# Fitting a Nanobody to the Loops of a Ferredoxin

This site on a Burkholderiales ferredoxin family protein poses a problem of mixed chemistry. Built mostly from loops, it sets nonpolar side chains beside acids, amides and backbone groups, so a binder must cover greasy surface while satisfying the polar atoms nearby.

Target sequence, possibly one domain of the protein: MAYVVTSACINCKHSTCVEVCPTDSFHEGPNMLVIHPEDCIDCAICVPECPERAIFAADEVPPAERESIERNAELADRWPSIMKRSAPMNGYETWRNVGPRWHVLLDYED

Starting nanobody: DVQLVESGGGLVQPGGSLRLSCAASESIFSKYAMAWYRQGPGEQRELVAVIDSEEEPAYADSVKGRFTISRDNAKNMVYLLMSNLRPEDTAVYYCNRITSAPWGQGTQVTVSS

Numbering is sequential along each chain and follows no antibody scheme. All structures and binding effects here are computed, and none is measured.

At the start, the nanobody's CDR2 loop meets the target's Pro30 and Leu106 to Glu109, while CDR3 meets target Ala87, Met89 and Asn90. The framework touches target Asn31, Asn90, Thr94, Trp95 and Leu106. Each trial mutates the parent, meaning the best nanobody so far.

## Trial 1

What does Pro57Asp/Thr99Ser do? In CDR2, Pro57 grazes target Tyr108 and Glu109. In CDR3, Thr99 rests on target Ala87 and hydrogen-bonds through its backbone to target Asn90.

Result: The variant underperforms badly in silico and cannot be placed reliably. An added acid near target Glu109 or the loss of threonine's methyl could be responsible.

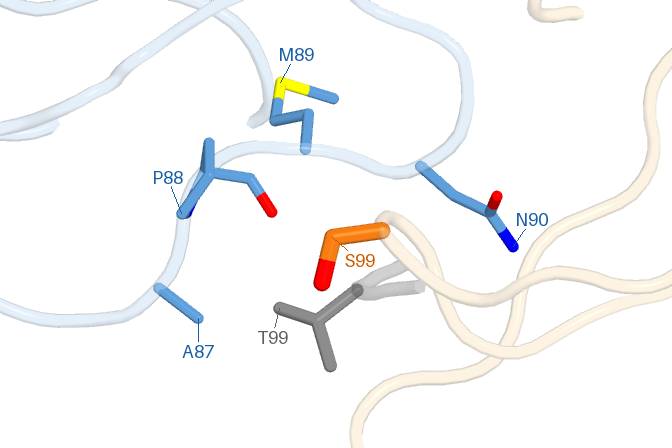
Thr99Ser laid onto the parent's pose near target Ala87 to Asn90, with the old side chain gray, the new one orange and target residues blue. In every panel, a dashed line is a polar contact in that particular model; the discussion ignores those that don't recur across predictions.

## Trial 2

How does Ile98Val fare? This CDR3 isoleucine lies against target Met89 and shares a backbone hydrogen bond with target Asn90.

Result: Computed binding is about level, and the parent stays. Valine keeps both contacts, suggesting that isoleucine's extra carbon is dispensable. Backbone bonds from binder Tyr59 to target Asp107 and binder Thr99 to target Asn90 disappear at no evident cost.

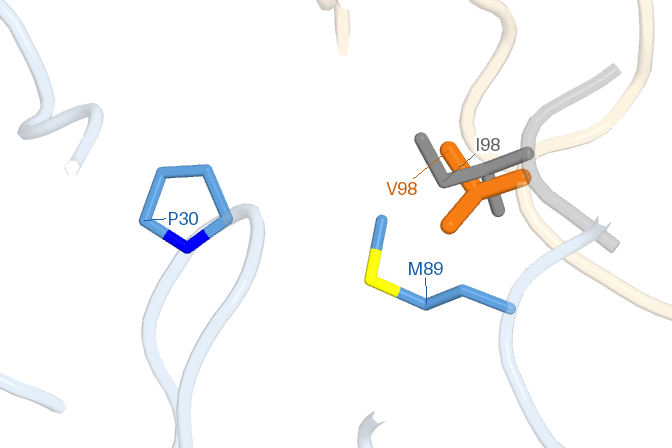
Ile98Val with target Pro30 and Met89.

## Trial 3

What follows from Ala58Ile? The methyl of this CDR2 alanine sits against target Pro30 and Tyr108.

Result: Computed binding drops steeply, and no dependable complex emerges. The space between those rings probably cannot hold a larger, branched side chain.

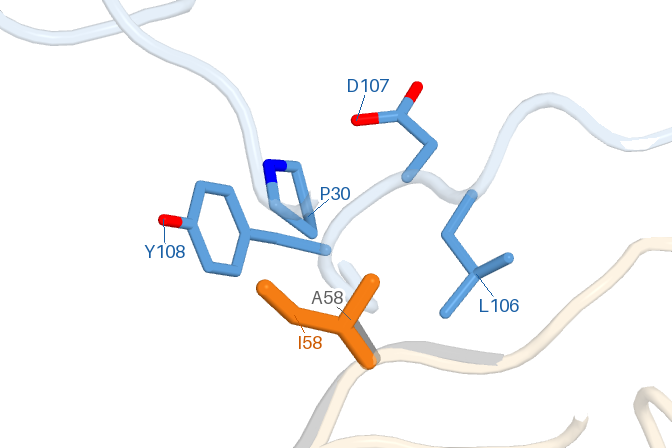
Ala58Ile laid onto the parent's pose beside target Pro30 and Leu106 to Tyr108.

## Trial 4

What is the effect of Ala101Thr? In CDR3, Ala101 hydrogen-bonds to target Asn90 through its backbone.

Result: The variant ranks worse, with an uncertain binding position. Threonine branches close to the main chain, which may disturb the geometry of that bond.

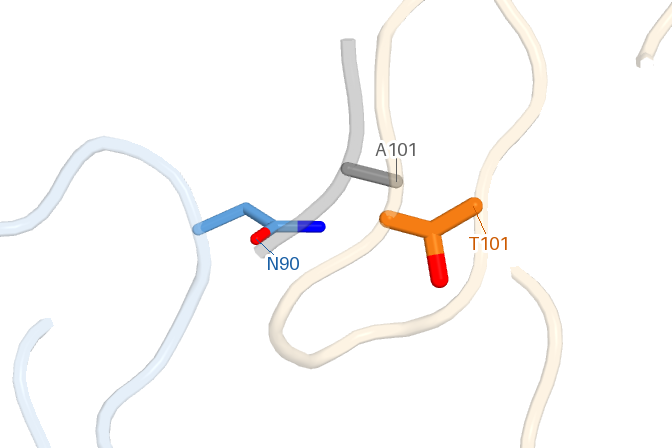
Ala101Thr with target Asn90.

## Trial 5

What happens with Glu56Arg, a charge reversal in CDR2? The glutamate leans on target Tyr108.

Result: The mutation is predicted to boost binding greatly and is carried forward. Arginine keeps the Tyr108 contact. Binder Val50 gains target Pro30, binder Asp52 gains target Tyr108, and binder Pro57 pairs its backbone with target Glu109, while Tyr59 loses its bond to target Asp107. A positive charge plausibly suits this acidic stretch of the target, although no salt bridge appears.

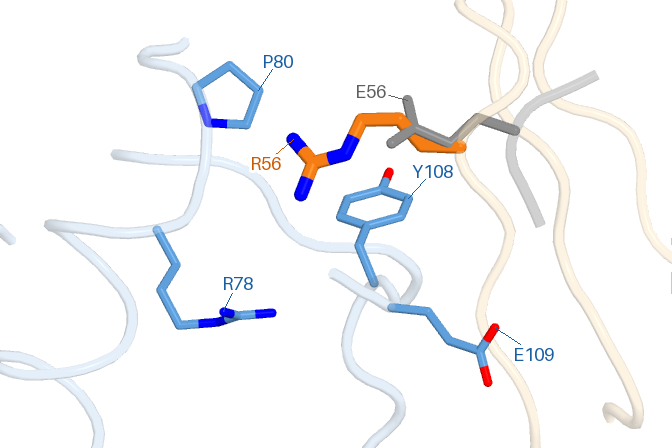
Glu56Arg with target Arg78, Pro80, Tyr108 and Glu109.

## Trial 6

How does Ala58Tyr/Thr99Asp compare with this parent? Ala58 now nestles among target Pro30, Leu106 and Tyr108, and Thr99 touches target Ala87.

Result: The pair ranks far worse and yields no trustworthy pose. Tyrosine probably crowds the alanine's niche, though a charge against nonpolar target Ala87 could also hurt.

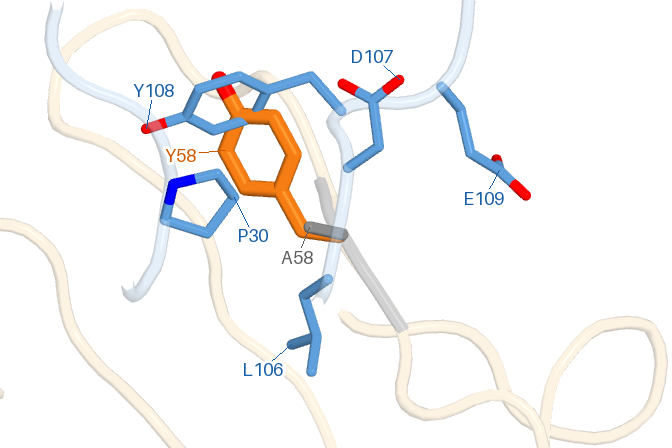
Ala58Tyr laid onto the parent's pose near target Pro30 and Leu106 to Glu109.

## Trial 7

What does Ile98Val do with Arg56 in place? Ile98 still contacts target Met89 and the backbone of target Asn90.

Result: Predicted binding is again essentially unchanged, so isoleucine stays. Valine preserves both interactions, and either side chain seems sufficient to meet the methionine.

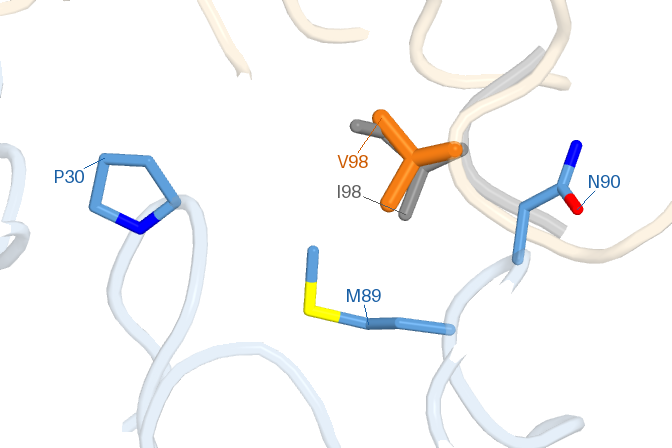
Ile98Val with target Pro30, Met89 and Asn90.

## Trial 8

How does Tyr59Asn turn out? This CDR2 tyrosine lies along target Glu109.

Result: The variant ranks about even and is not adopted. Asparagine hydrogen-bonds to the glutamate, apparently trading a packing contact for a polar one of similar worth.

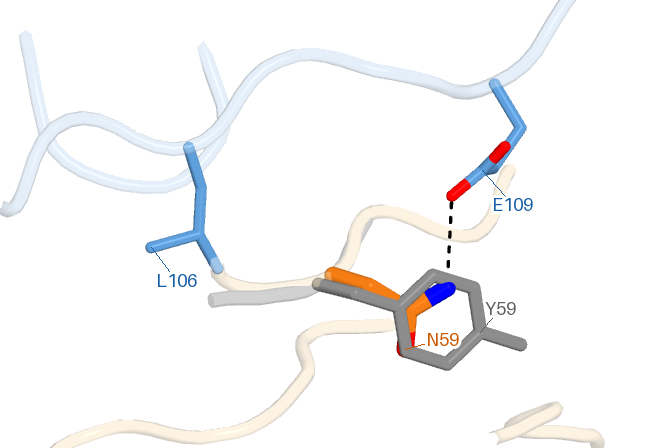
Tyr59Asn with target Leu106 and Glu109.

## Trial 9

What comes of Tyr59Trp/Ile98Leu? Tyr59 touches target Glu109, while Ile98 meets target Met89 and the backbone of target Asn90.

Result: Computed binding goes down. Both replacements keep those contacts, Trp59 adds a backbone bond to target Asp107, and binder Thr99 reaches target Pro88, while binder Asp52 leaves target Tyr108. These shifts do not clearly explain the decline or assign it to either mutation.

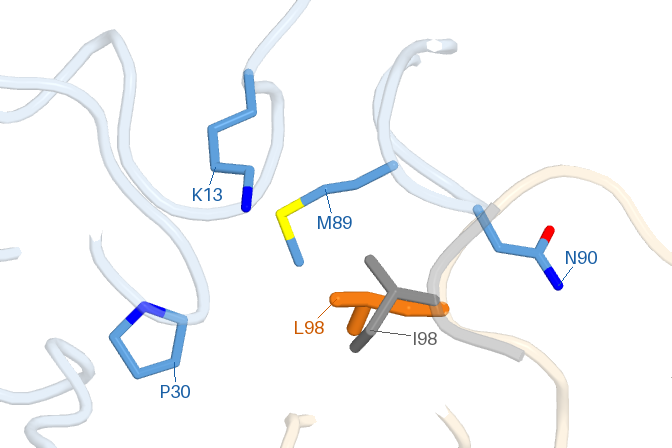
Ile98Leu with target Lys13, Pro30, Met89 and Asn90.

## Trial 10

What does Ser100Tyr change? The backbone of this CDR3 serine hydrogen-bonds to target Asn90.

Result: The variant holds level in silico, leaving the parent in place. Tyrosine rests against Asn90 instead of bonding to it, and binder Asp52 loses target Tyr108. The gain and losses may roughly cancel.

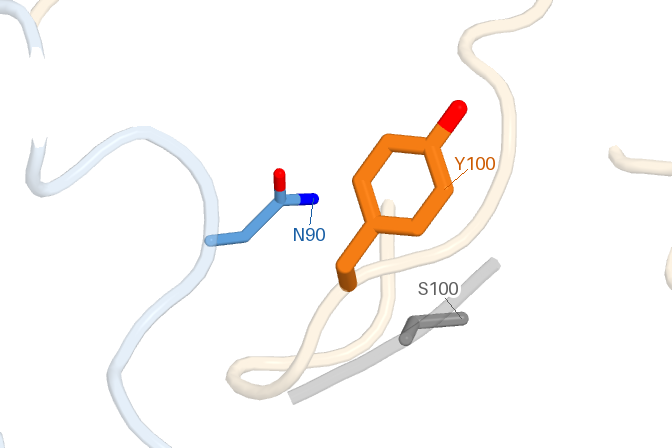
Ser100Tyr with target Asn90.

## Trial 11

Where does Arg56Tyr/Ala58Gly lead? Arg56 lies on target Tyr108, and Ala58 contacts target Pro30, Leu106 and Tyr108.

Result: The pair is predicted to bind worse. Tyr56 only brushes target Tyr108, and Gly58 only skims target Leu106 to Glu109. Binder Asp52 loses target Tyr108, although binder Tyr59 and Ala60 regain target Asp107 and Leu106, respectively. The missing charge, the missing methyl or both may account for the decline.

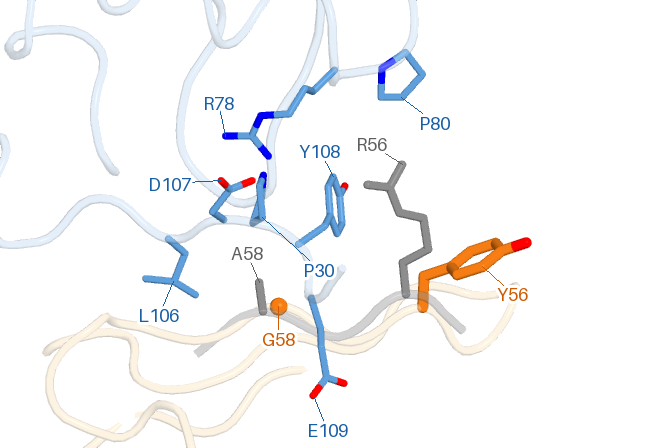
Arg56Tyr/Ala58Gly with target Pro30, Arg78, Pro80 and Leu106 to Glu109.

## Trial 12

How does Ala58Arg/Thr99Val perform? Ala58 sits among target Pro30, Leu106 and Tyr108, while Thr99 meets target Ala87.

Result: It underperforms by a wide margin in silico, and its placement is unresolved. Valine is close to threonine in size, so the long, charged arginine is the likelier cause, though neither is tested alone.

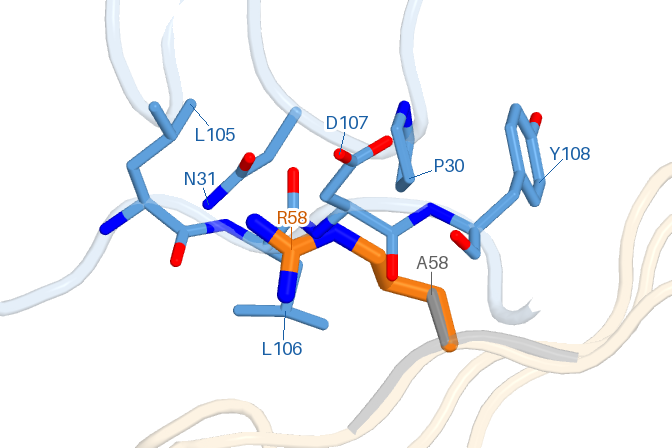
Ala58Arg laid onto the parent's pose near target Pro30, Asn31 and Leu105 to Tyr108.

## Trial 13

What about Asp52Ala/Thr99Met? Asp52 in CDR2 touches target Tyr108, and Thr99 touches target Ala87.

Result: The combination is predicted to diminish binding sharply. Both contacts survive, and binder Met99 and Ser100 gain backbone bonds to target Asn90 and Pro88, respectively. Framework Gln44, however, loses a hydrogen bond to target Thr94. The nanobody may sit slightly differently, but the contacts leave so large a drop unexplained.

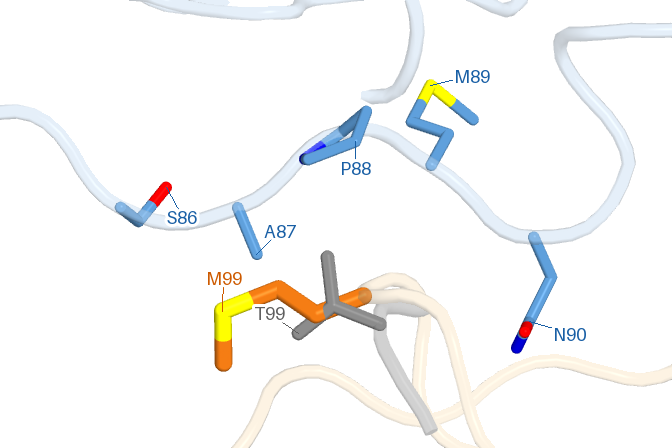
Thr99Met with target Ser86 to Asn90.

## Trial 14

What is the effect of Pro57Ser? The proline shares a backbone hydrogen bond with target Glu109.

Result: Computed binding hardly moves, and proline stays. Serine keeps that bond and adds no other, suggesting that the proline ring is not required.

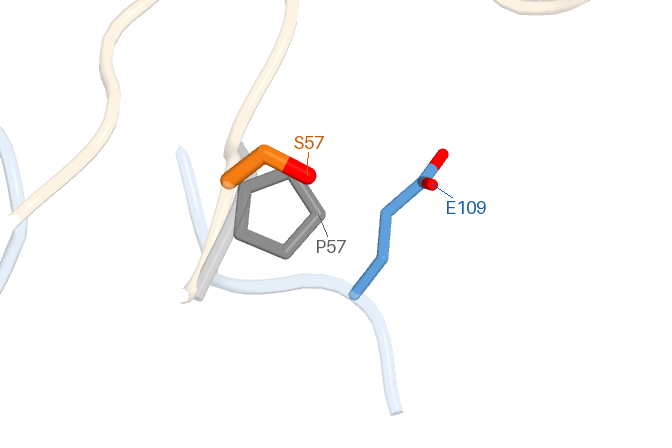
Pro57Ser with target Glu109.

## Trial 15

How does Ala58Val fare? It adds two methyl groups where alanine meets target Pro30, Leu106 and Tyr108.

Result: The variant is predicted to bind far worse, with no credible docking arrangement. Even this modest enlargement seems to exceed the available room.

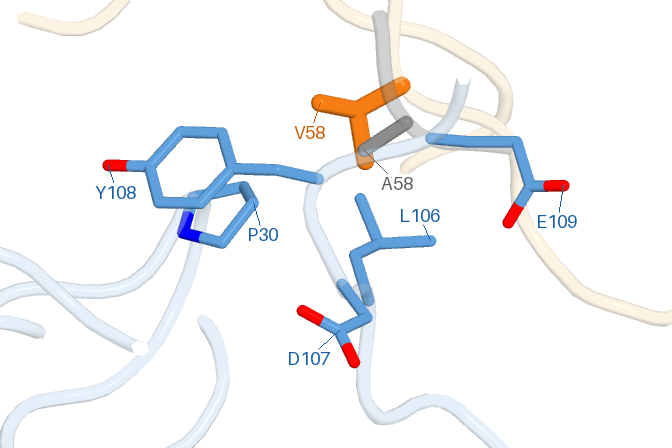
Ala58Val laid onto the parent's pose near target Pro30 and Leu106 to Glu109.

## Trial 16

What does Arg97Asn/Ser100Asp do in CDR3? Both original residues hydrogen-bond through their backbones to target Asn90.

Result: The pair outperforms the parent in silico and takes its place. Neither new residue touches the target consistently, but binder Asn96 and framework Trp103 now hydrogen-bond to target Asn90. The loop may settle differently around that amide, or its more negative charge may help. Neither mutation can be credited separately.

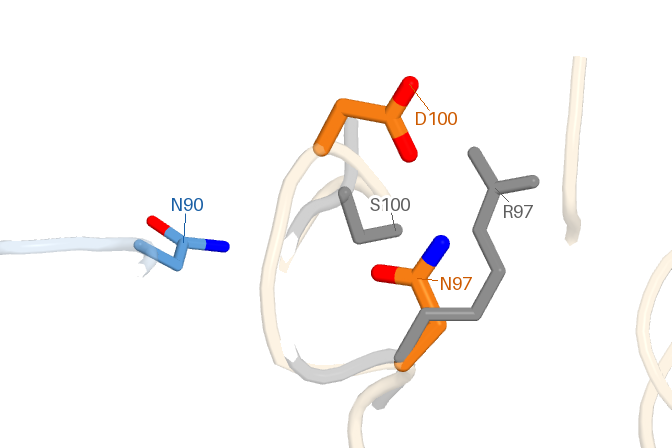
Arg97Asn/Ser100Asp with target Asn90.

## Trial 17

What happens with Thr99Leu? In the current parent, the threonine still rests on target Ala87.

Result: Computed binding goes down. Leucine keeps the contact and binder Val50 gains target Leu106, so no lost interaction explains it. Threonine's particular size and hydroxyl together may suit the loop.

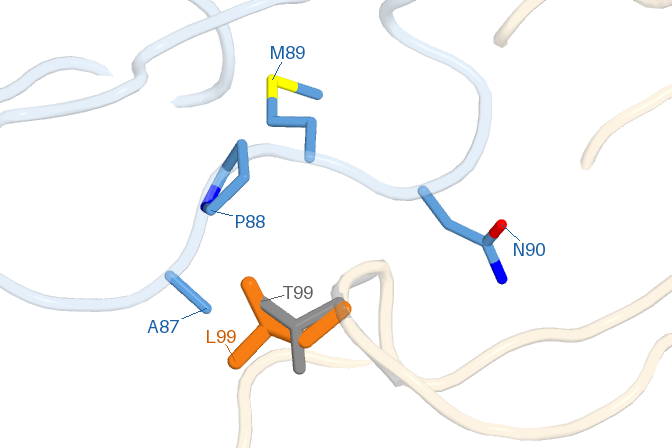
Thr99Leu with target Ala87 to Asn90.

## Trial 18

How does Pro57Thr compare? The proline's link to the target remains its backbone bond with Glu109.

Result: The variant ranks better and becomes the parent. Threonine retains that bond and forms another to Glu109, a likely source of the gain. Serine makes no such addition in an earlier parent, so threonine's branching may help orient the hydroxyl.

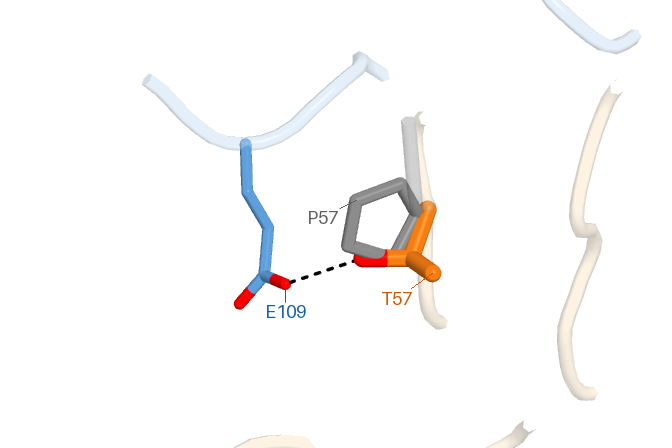
Pro57Thr with target Glu109.

## Trial 19

What follows from Ala58Phe? It puts an aromatic ring where alanine contacts target Pro30, Leu106 and Tyr108.

Result: Predicted binding falls heavily, and the model finds no convincing pose. As with the other enlargements here, crowding is the probable cause.

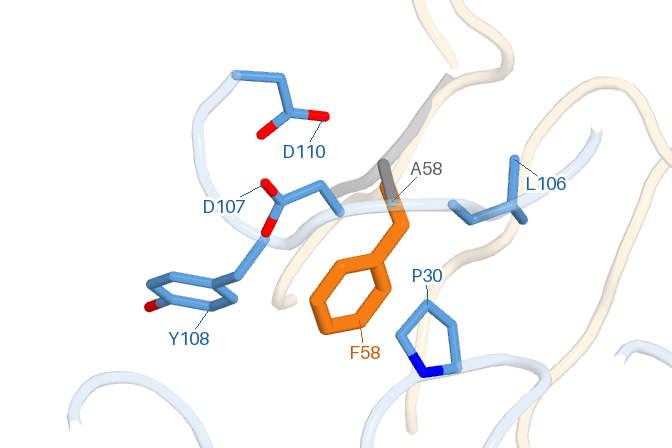
Ala58Phe laid onto the parent's pose near target Pro30, Leu106 to Tyr108 and Asp110.

## The resulting design

The best design, from trial 18, carries Glu56Arg/Pro57Thr/Arg97Asn/Ser100Asp. It is predicted to bind far better than the starting nanobody, with a confidently modelled interface.

Its sequence: DVQLVESGGGLVQPGGSLRLSCAASESIFSKYAMAWYRQGPGEQRELVAVIDSEERTAYADSVKGRFTISRDNAKNMVYLLMSNLRPEDTAVYYCNNITDAPWGQGTQVTVSS

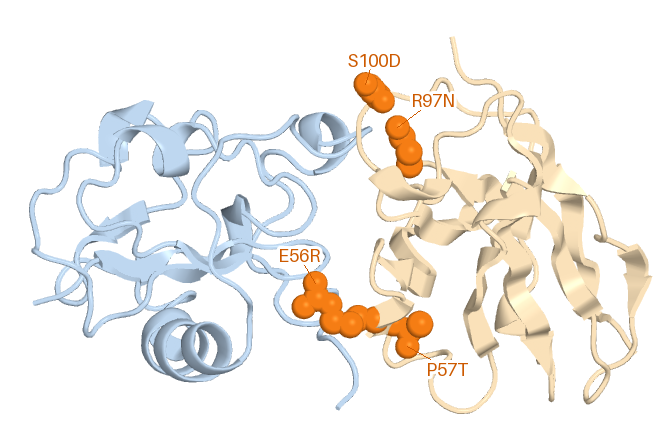
The whole final complex, with the target pale blue, the binder pale orange and side chains that differ from the start as orange spheres.

## What this target wants from a binder

In CDR2, the predictions favor arginine at 56, against target Tyr108 and near the acidic residues, and threonine at 57, hydrogen-bonding to target Glu109. They favor alanine at 58, tucked among target Pro30, Leu106 and Tyr108. Position 59 accepts tyrosine or asparagine.

In CDR3, they favor isoleucine or valine at 98 against target Met89, threonine at 99 against target Ala87, and alanine at 101. Asn97 and Asp100 are favored as a pair, with binder Asn96, Ile98, Ala101 and Trp103 supplying hydrogen bonds to target Asn90.

Binder Gln44 meets target Thr94 and Trp95, Leu47 meets target Asn31 and Leu106, and Val50 meets target Pro30, though no trial tests their side chains.

Above all, the predictions argue against anything larger than alanine at 58. They also disfavor glutamate at 56, leucine at 99 and threonine at 101. Every variant that replaces Thr99 ranks worse, although most carry a second mutation. Overall, the models favor suitable charge and well-placed hydrogen bonds over added bulk.